# Nanobody substitutions at the surface of a DUF951 protein

The target is a DUF951 domain-containing protein from Chloroflexota.

Target sequence: MLPDLDLNDVIRMRKPHPCGGYEWRVVRLGADIGLVCLTCGRRIMLDRRSLRNRMKTIVSKAEANDAQE

Starting nanobody, numbered sequentially along the chain: EVQLVESGGGLVQPGGSLTLSCAASGFTISGGYLAWYRQAPGKKRELVAGIAARGIANYMDSVKGRFTISRDNAKNSVYLQMNSLRAEDTAVYYCAAFRLGGSFRRYWGQGTLVTVSS

Predicted starting complex, target first:
């Protein structure tokens, strides 16, 4: 199951983008999910099924209150 | 030891401009993703702008056209130019640095206060 994603979450993909980067930021929510590579800045759109198959984990939640940790 | 130190915050009138700076030590920013976040009283911390390791920037919608994030890898620093400031921009601004790859880490600065008020 695809975990709940929020805008500005950072996710790690199972395989690297051709630039070598693994980490992507969520920039759009909807039927398709918009992502920006943190290494090269490339923007892609994936449907939720495709993202489920490619995503390894959420590495940083946008809504986390890190000041309390 | 990694440290991020913000500066440049202050009191400014609506329509004014400020430049925030963030100097990193103990961490070389050139391969990292850098970002500015802000937190207004009673609200959750939100991403304002980010800049990819290779220099492409992205912005939250409410600041597009007004704010510019930039990086200077030689000075190990990241900047936020804020123009056309509004009362809603009042917040503590935090610099964040993300070490990418298998040992992913997120580092925070201590914050700098920006107050937009008449």
């Amino acid at each position: 199951m695809l975990p709940d994603l929020d805008l500005n979450d950072v996710i790690r993909m199972r395989k690297p983008h051709p630039c070598g980067g693994y980490e992507w930021r969520v920039v759009r929510l909807g039927a398709d999910i918009g992502l920006v590579c943190l290494t090269c800045g490339r923007r892609i759109m994936l449907d939720r099924r495709s993202l489920r198959n490619r995503m390894k984990t959420i590495v940083s939640k946008a809504e986390a209150n890190d000041a309390q940790e | 030891e990694v440290q991020l130190v913000e500066s440049g915050g202050g009191l400014v009138q609506p329509g004014g401009s400020l430049t925030l700076s963030c100097a990193a030590s103990g961490f070389t920013i050139s391969g990292g993703y850098l970002a500015w976040y802000r937190q207004a009283p009673g609200k959750k911390r939100e991403l304002v702008a980010g800049i990819a390791a290779r220099g492409i920037a992205n912005y939250m919608d409410s600041v597009k056209g007004r704010f510019t994030i930039s990086r200077d890898n030689a000075k190990n620093s990241v900047y936020l130019q804020m123009n056309s400031l509004r009362a809603e921009d009042t917040a503590v601004y935090y610099c964040a640095a993300f070490r990418l790859g298998g040992s992913f880490r997120r580092y925070w600065g201590q914050g700098t206060l920006v107050t937009v008020s008449s």

All structures and effects on binding described here are computed, not measured.

## The CDR contacts

Predicted affinity for the Y33W, R54W, I56L variant goes down sharply. In the parent, the best design so far, Y33 hydrogen-bonds to target R25, R54 to the backbones of target C19 and T39, and I56 rests on target G41. The substitutions remove a hydroxyl and a guanidinium group while adding bulk. No reliable complex emerges, so lost hydrogen bonds and crowding are only possible causes.

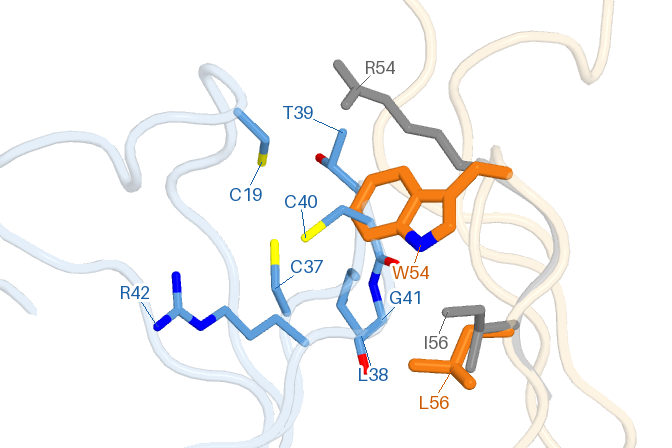
R54W and I56L laid onto the parent's pose near target C19 and C37 to R42, with old side chains gray, new ones orange and target residues blue. The close-ups each come from a single predicted structure, whose polar contacts are dashed; only those that persist from model to model count as bonds in the text.

A52H, F104W and R106Q on the target: probable impairment, and a large one. The parent's A52 sits against target C40, F104 covers target V10, E23, V59 and S60, and R106 bonds to target S60 and D66. Glutamine lacks the charge for the salt bridge to D66, and both new rings need more room, but the variant cannot be placed well enough to say which matters.

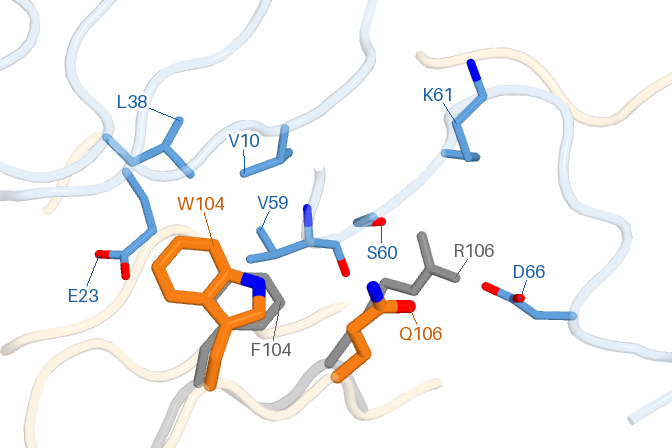
F104W and R106Q laid onto the parent's pose near target V10, V59, S60 and D66.

L100T with F104P versus the parent: a large predicted advantage to the parent. Binder L100 lies against target E23, L38 and T39, so together with F104 it supplies much of CDR3's nonpolar contact. Threonine is shorter and more polar, while proline removes the aromatic ring and constrains the backbone. Lacking a dependable model, we can only infer that the loop loses its fit.

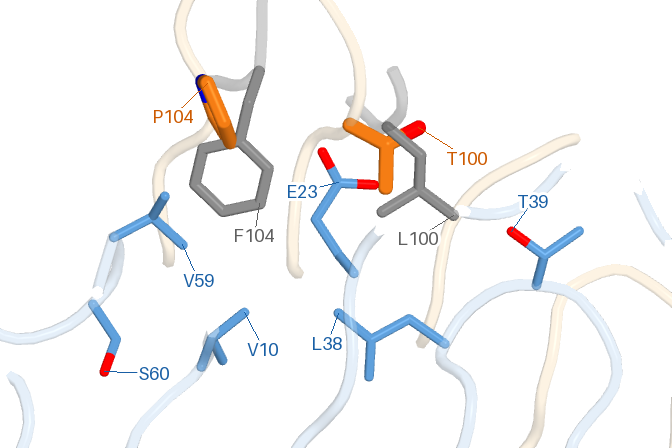
L100T and F104P with target V10, E23, L38, T39 and V59.

Predicted affinity for the R54Y, F98W, L100A variant falls steeply. It replaces the arginine that reaches target C19, enlarges a ring that only grazes target V10 and S60, and cuts the leucine on target L38 back to a methyl group. The binding mode is unresolved, though the shortened side chain could leave a gap.

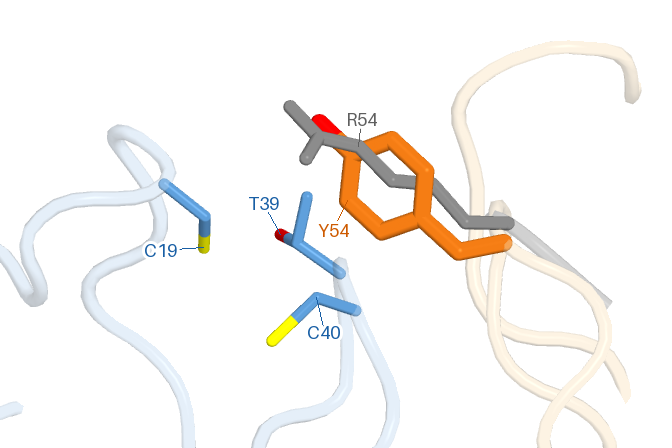
R54Y laid onto the parent's pose near target C19, T39 and C40.

A52S, I56V and F104W on the target: a severe predicted impairment. These look conservative, but serine adds polarity beside target C40, valine shortens the reach to target G41, and tryptophan widens the ring over target V10 and V59. The variant finds no convincing placement. F104W recurs here in a poor variant, which makes it suspect without isolating it.

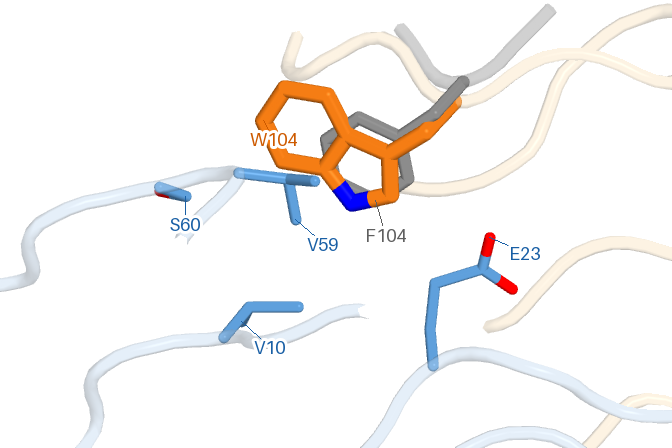
F104W with target V10, E23, V59 and S60.

L100V, G101V and R106S versus the parent: modelled binding strongly favors the parent. Binder G101 hydrogen-bonds through its backbone to target R12 and E23, and valine may resist the conformation this requires. The other substitutions shorten the side chains that reach target L38 and D66. The complex is too uncertain to separate these effects.

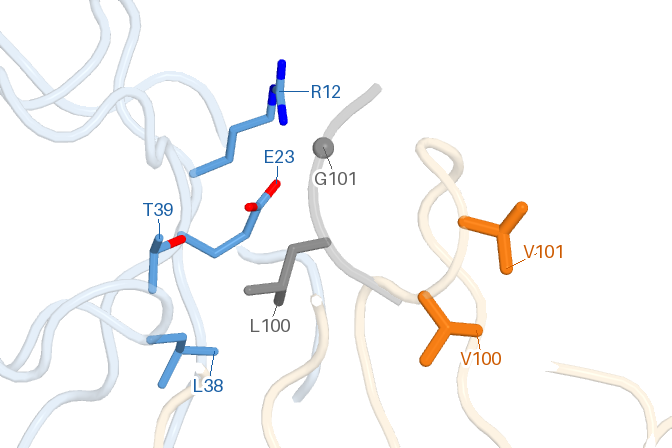
L100V and G101V laid onto the parent's pose near target R12, E23, L38 and T39.

Predicted affinity for the F104M, R106Y variant goes down. Methionine offers target V10 and V59 a flexible chain in place of a flat ring, and tyrosine cannot form a salt bridge with target D66. Either could contribute, but there is no trustworthy structure in which to check.

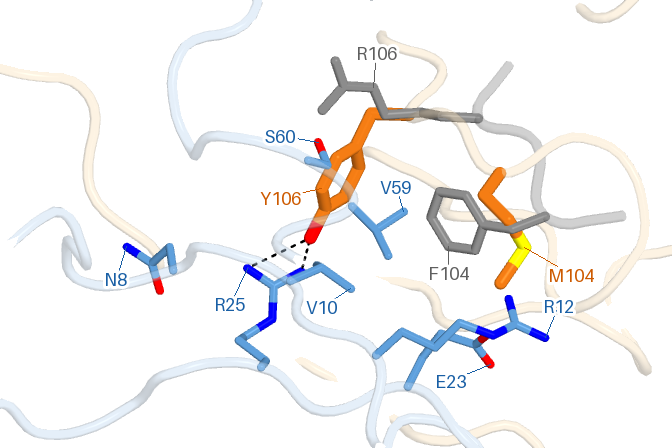
F104M and R106Y with target V10, E23, V59 and S60.

A52I and R106H on the target: probable impairment. Isoleucine puts a branched group where a methyl meets target C40, while histidine, shorter than arginine and mostly neutral, is a poorer partner for target D66. This again is inference, since the variant's position is undetermined. The starting design remains the parent.

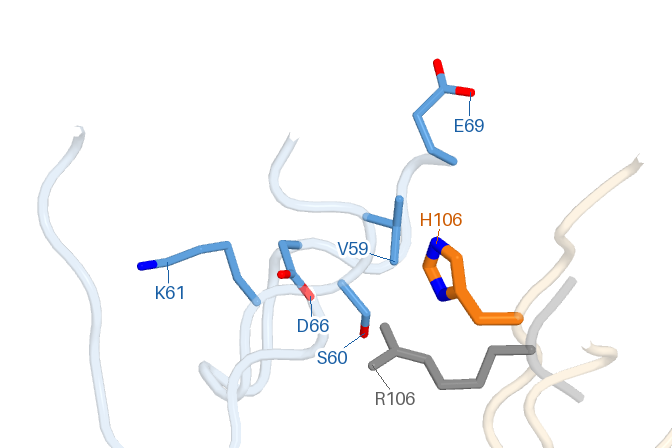
R106H with target S60, K61, D66 and E69.

## Target R25, R43 and the C-terminal tail

Y33W with A53V versus the parent: predicted advantage to the variant. The tyrosine's hydrogen bond to target R25 is lost, but the tryptophan lies against both R25 and L38, and a broad indole suits the flat end of an arginine as well as a leucine. Binder V53 keeps alanine's backbone hydrogen bonds to target L38 and T39, with more nonpolar surface to offer T39. Binder F98 also settles onto target V10. The gain plausibly reflects better packing, and both substitutions are carried forward.

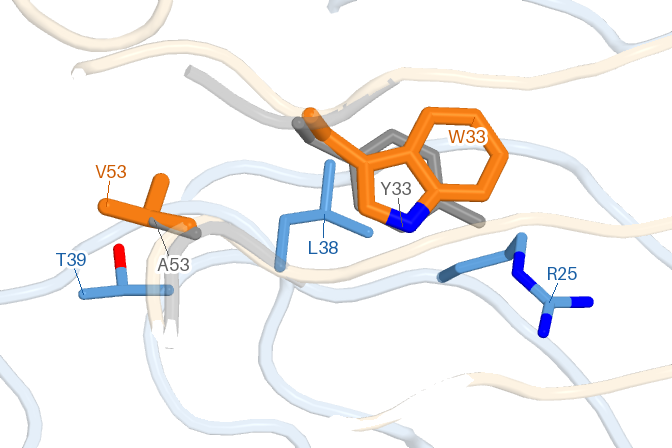
Y33W and A53V with target R25, L38 and T39.

Predicted affinity for the R54L, N58E, R106K variant goes up sharply. L54 gives up the hydrogen bond to target C19 but keeps the backbone bond to T39 and nestles against T39 and C40. Whereas the parent's N58 only brushes target R25 and V36, E58 forms a salt bridge with target R43. K106 retains the hydrogen bond to target S60 and adds a salt bridge to target E63.

In the framework, K44 gains contact with the target's tail from N65 to A67, although L47 leaves target N8 and R25. Binder G101 also loses its bond to target R12. The new charge pairs are an attractive explanation, but the credit cannot be divided. This variant becomes the parent.

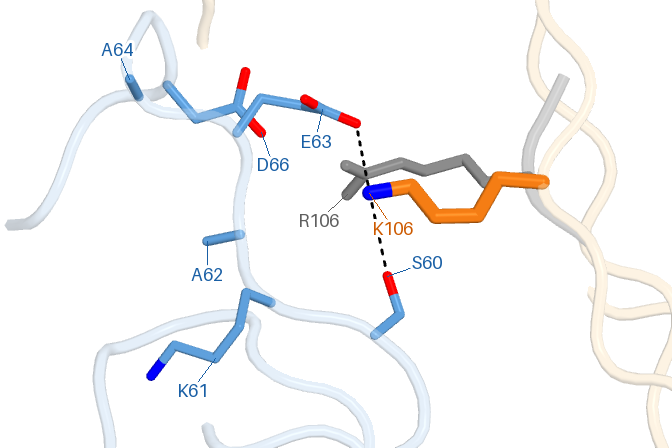
R106K with target S60, E63 and D66.

A52N and K106R on the target: a large predicted impairment. N52 still touches target T39 but loses alanine's contact with C40. R106 keeps the bond to target S60 without the salt bridge to E63, suggesting that geometry matters as well as charge. Binder K44 and R45 also lose part of their hold on the tail.

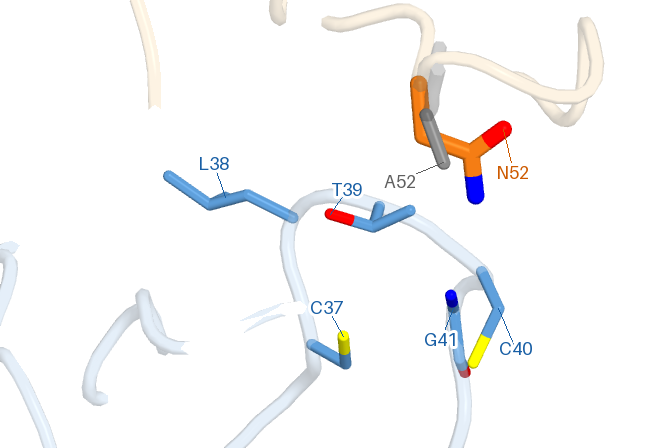
A52N with target C37 to G41.

W33Y with V53A versus the parent: the parent leads by a wide margin in predicted binding. This reverses the earlier pair of substitutions. Y33 touches target L38 but not R25, while A53 keeps the backbone bonds. Farther away, binder K44 loses target D66 and A67, and binder R45 loses its salt bridge to D66. W33 and V53 are therefore favored as a pair in both backgrounds.

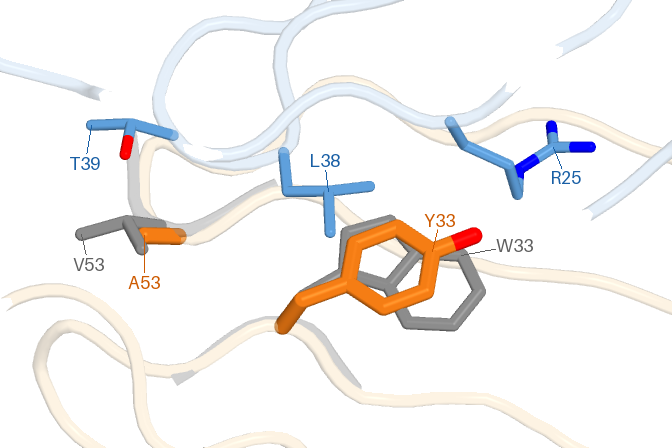
W33Y and V53A with target R25, L38 and T39.

## The target's L38 to G41 turn and its surroundings

Predicted affinity for the L54I, L100M, G101R variant drops a long way. M100 preserves the contacts with target E23 and L38, and I54 keeps its backbone bond to target T39 while no longer packing there. R101 loses glycine's backbone bond to target E23 and finds no stable partner, despite the complementary charge. That loss, with binder R45's lost bonds to the tail, may explain the result.

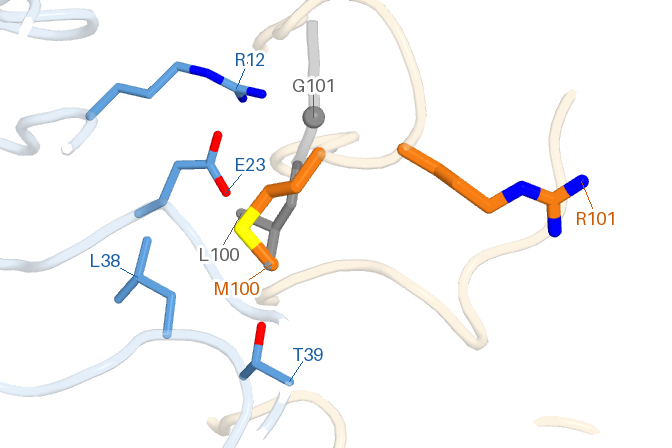
L100M and G101R with target R12, E23, L38 and T39.

V53L and L100D on the target: probable impairment, and severe. Leucine reshapes the residue whose backbone pairs with target L38 and T39. Aspartate would put a negative charge beside target E23 and withdraw nonpolar surface from L38. Repulsion is a reasonable guess, though no well-defined complex supports it.

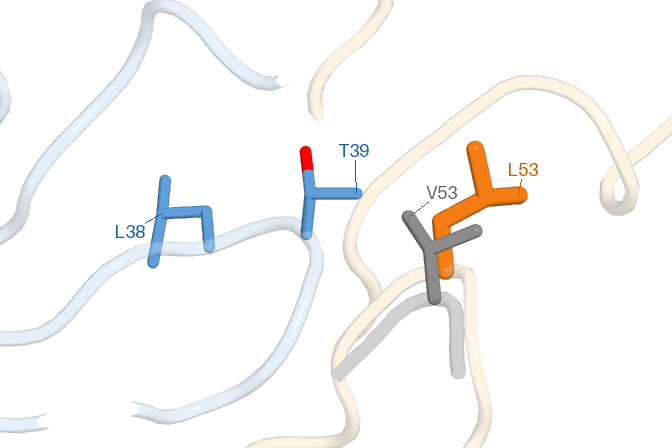
V53L with target L38 and T39.

A52S with K106H versus the parent: a large computed advantage to the parent. S52 gains a hydrogen bond to the backbone of target T39 but loses contact with C40. H106 merely skims target S60 and N65, without lysine's hydrogen bond or salt bridge, and binder K44 comes away from target N65 to A67. The added bond apparently cannot repay these losses.

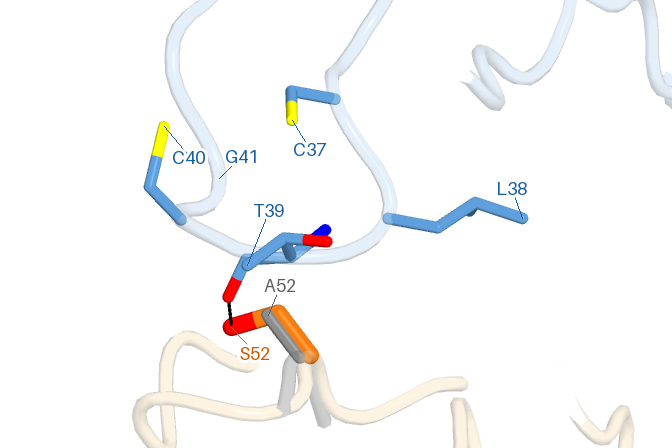
A52S with target C37 to G41.

Predicted affinity for the A52V, E58D, F104L variant goes down markedly. CDR2 actually gains contacts: V52 spreads across target L38 to G41, and D58 pairs with target R25 as well as R43. However, L104 reaches only target V59, giving up V10 and S60, and binder K44 trades its tail packing for a salt bridge to target E63. The loss of the aromatic ring and the altered tail contacts may outweigh the gains.

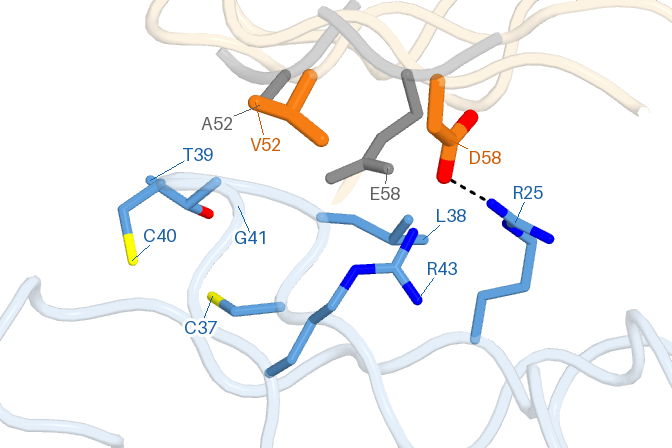
A52V and E58D with target R25, L38 to G41 and R43.

A52Y, L54V and G101N on the target: a predicted impairment. Y52 extends over target V36, C37, L38, C40 and G41. N101 keeps the backbone bond to target E23 and adds hydrogen bonds to target T39 and the backbone of Y22. Against that, V54 stops packing against target T39, binder W33 leaves target R25, and binder K44 leaves target N65 and D66. The new contacts seem to come at the expense of established ones.

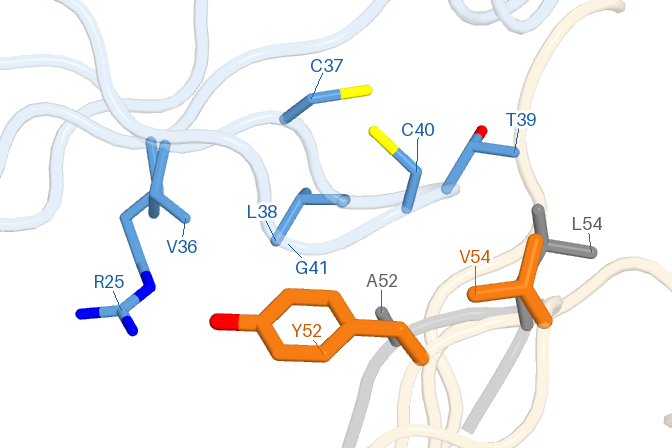
A52Y and L54V with target R25 and V36 to G41.

W33I with L54K versus the parent: the prediction heavily favors the parent. Isoleucine lacks the broad face that spans target R25 and L38, and lysine brings a charge to the position lying against target T39 and C40. Both could weaken packing, but the variant has no reliable docked structure.

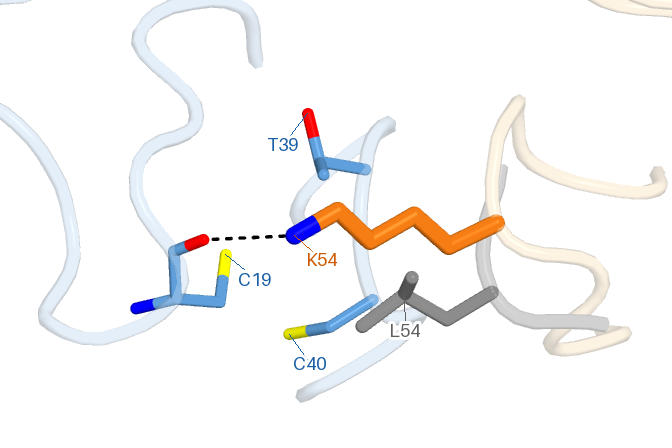
L54K with target C19, T39 and C40.

Predicted affinity for the V53T, I56L, K106S variant falls sharply. T53 reproduces valine's contacts, but L56 keeps only target G41 and loses C40. S106 has no lasting contact with the target, so the bonds to S60 and E63 disappear. Binder K44 again releases the tail, although binder W108 now touches target N65. The losses at 56 and 106 look the likelier causes.

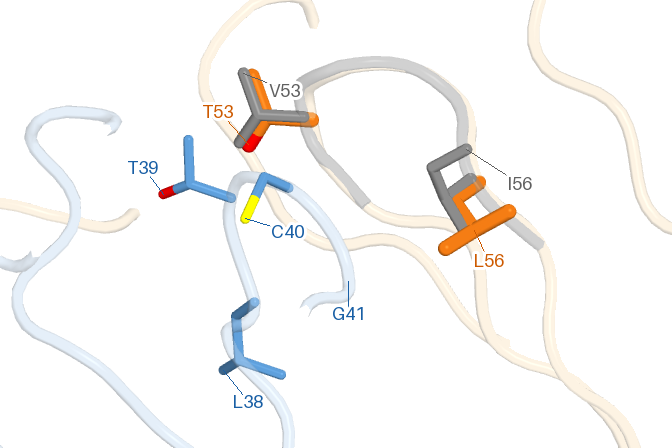
V53T and I56L with target L38 to G41.

## The whole interface

The best design carries Y33W, A53V, R54L, N58E and R106K. It has a confidently modelled interface and is predicted to bind far better than the starting nanobody.

Final sequence: EVQLVESGGGLVQPGGSLTLSCAASGFTISGGWLAWYRQAPGKKRELVAGIAVLGIAEYMDSVKGRFTISRDNAKNSVYLQMNSLRAEDTAVYYCAAFRLGGSFRKYWGQGTLVTVSS

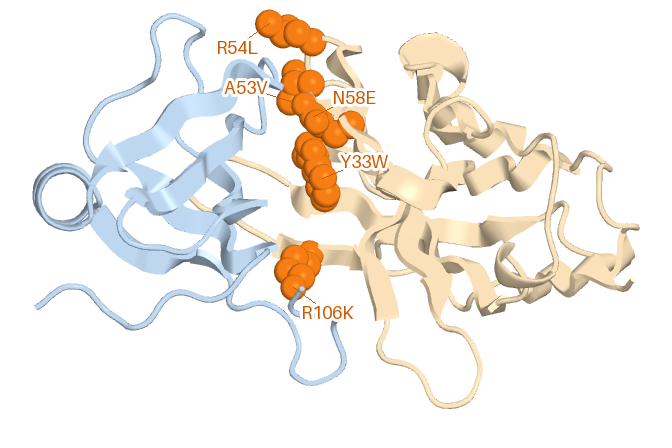
The final complex, with the target pale blue, the binder pale orange and the side chains that differ from the start as orange spheres.

Around the target's L38 to G41 turn, the predictions favor a nonpolar CDR2 surface of A52, V53, L54 and I56, with backbone hydrogen bonds from 53 and 54. Beside it they favor a broad aromatic, W33, across target R25 and L38. In CDR3 they favor keeping leucine at 100 against target E23 and L38, glycine at 101 with its backbone bond to E23, and phenylalanine at 104 over target V10, V59 and S60.

The favored charges are glutamate at 58 for target R43 and lysine at 106 for target E63. Framework Q39, K44 and R45 hold the target's tail, and some of that contact is lost in every later variant that can be placed.

The predictions argue against replacing A52, shrinking or charging L100, exchanging the F104 ring, or replacing K106, even with arginine. Every variant combines substitutions, so these are inferences about individual positions. They also suggest judging a new contact by what changes elsewhere, since several variants gain locally and still lose predicted affinity.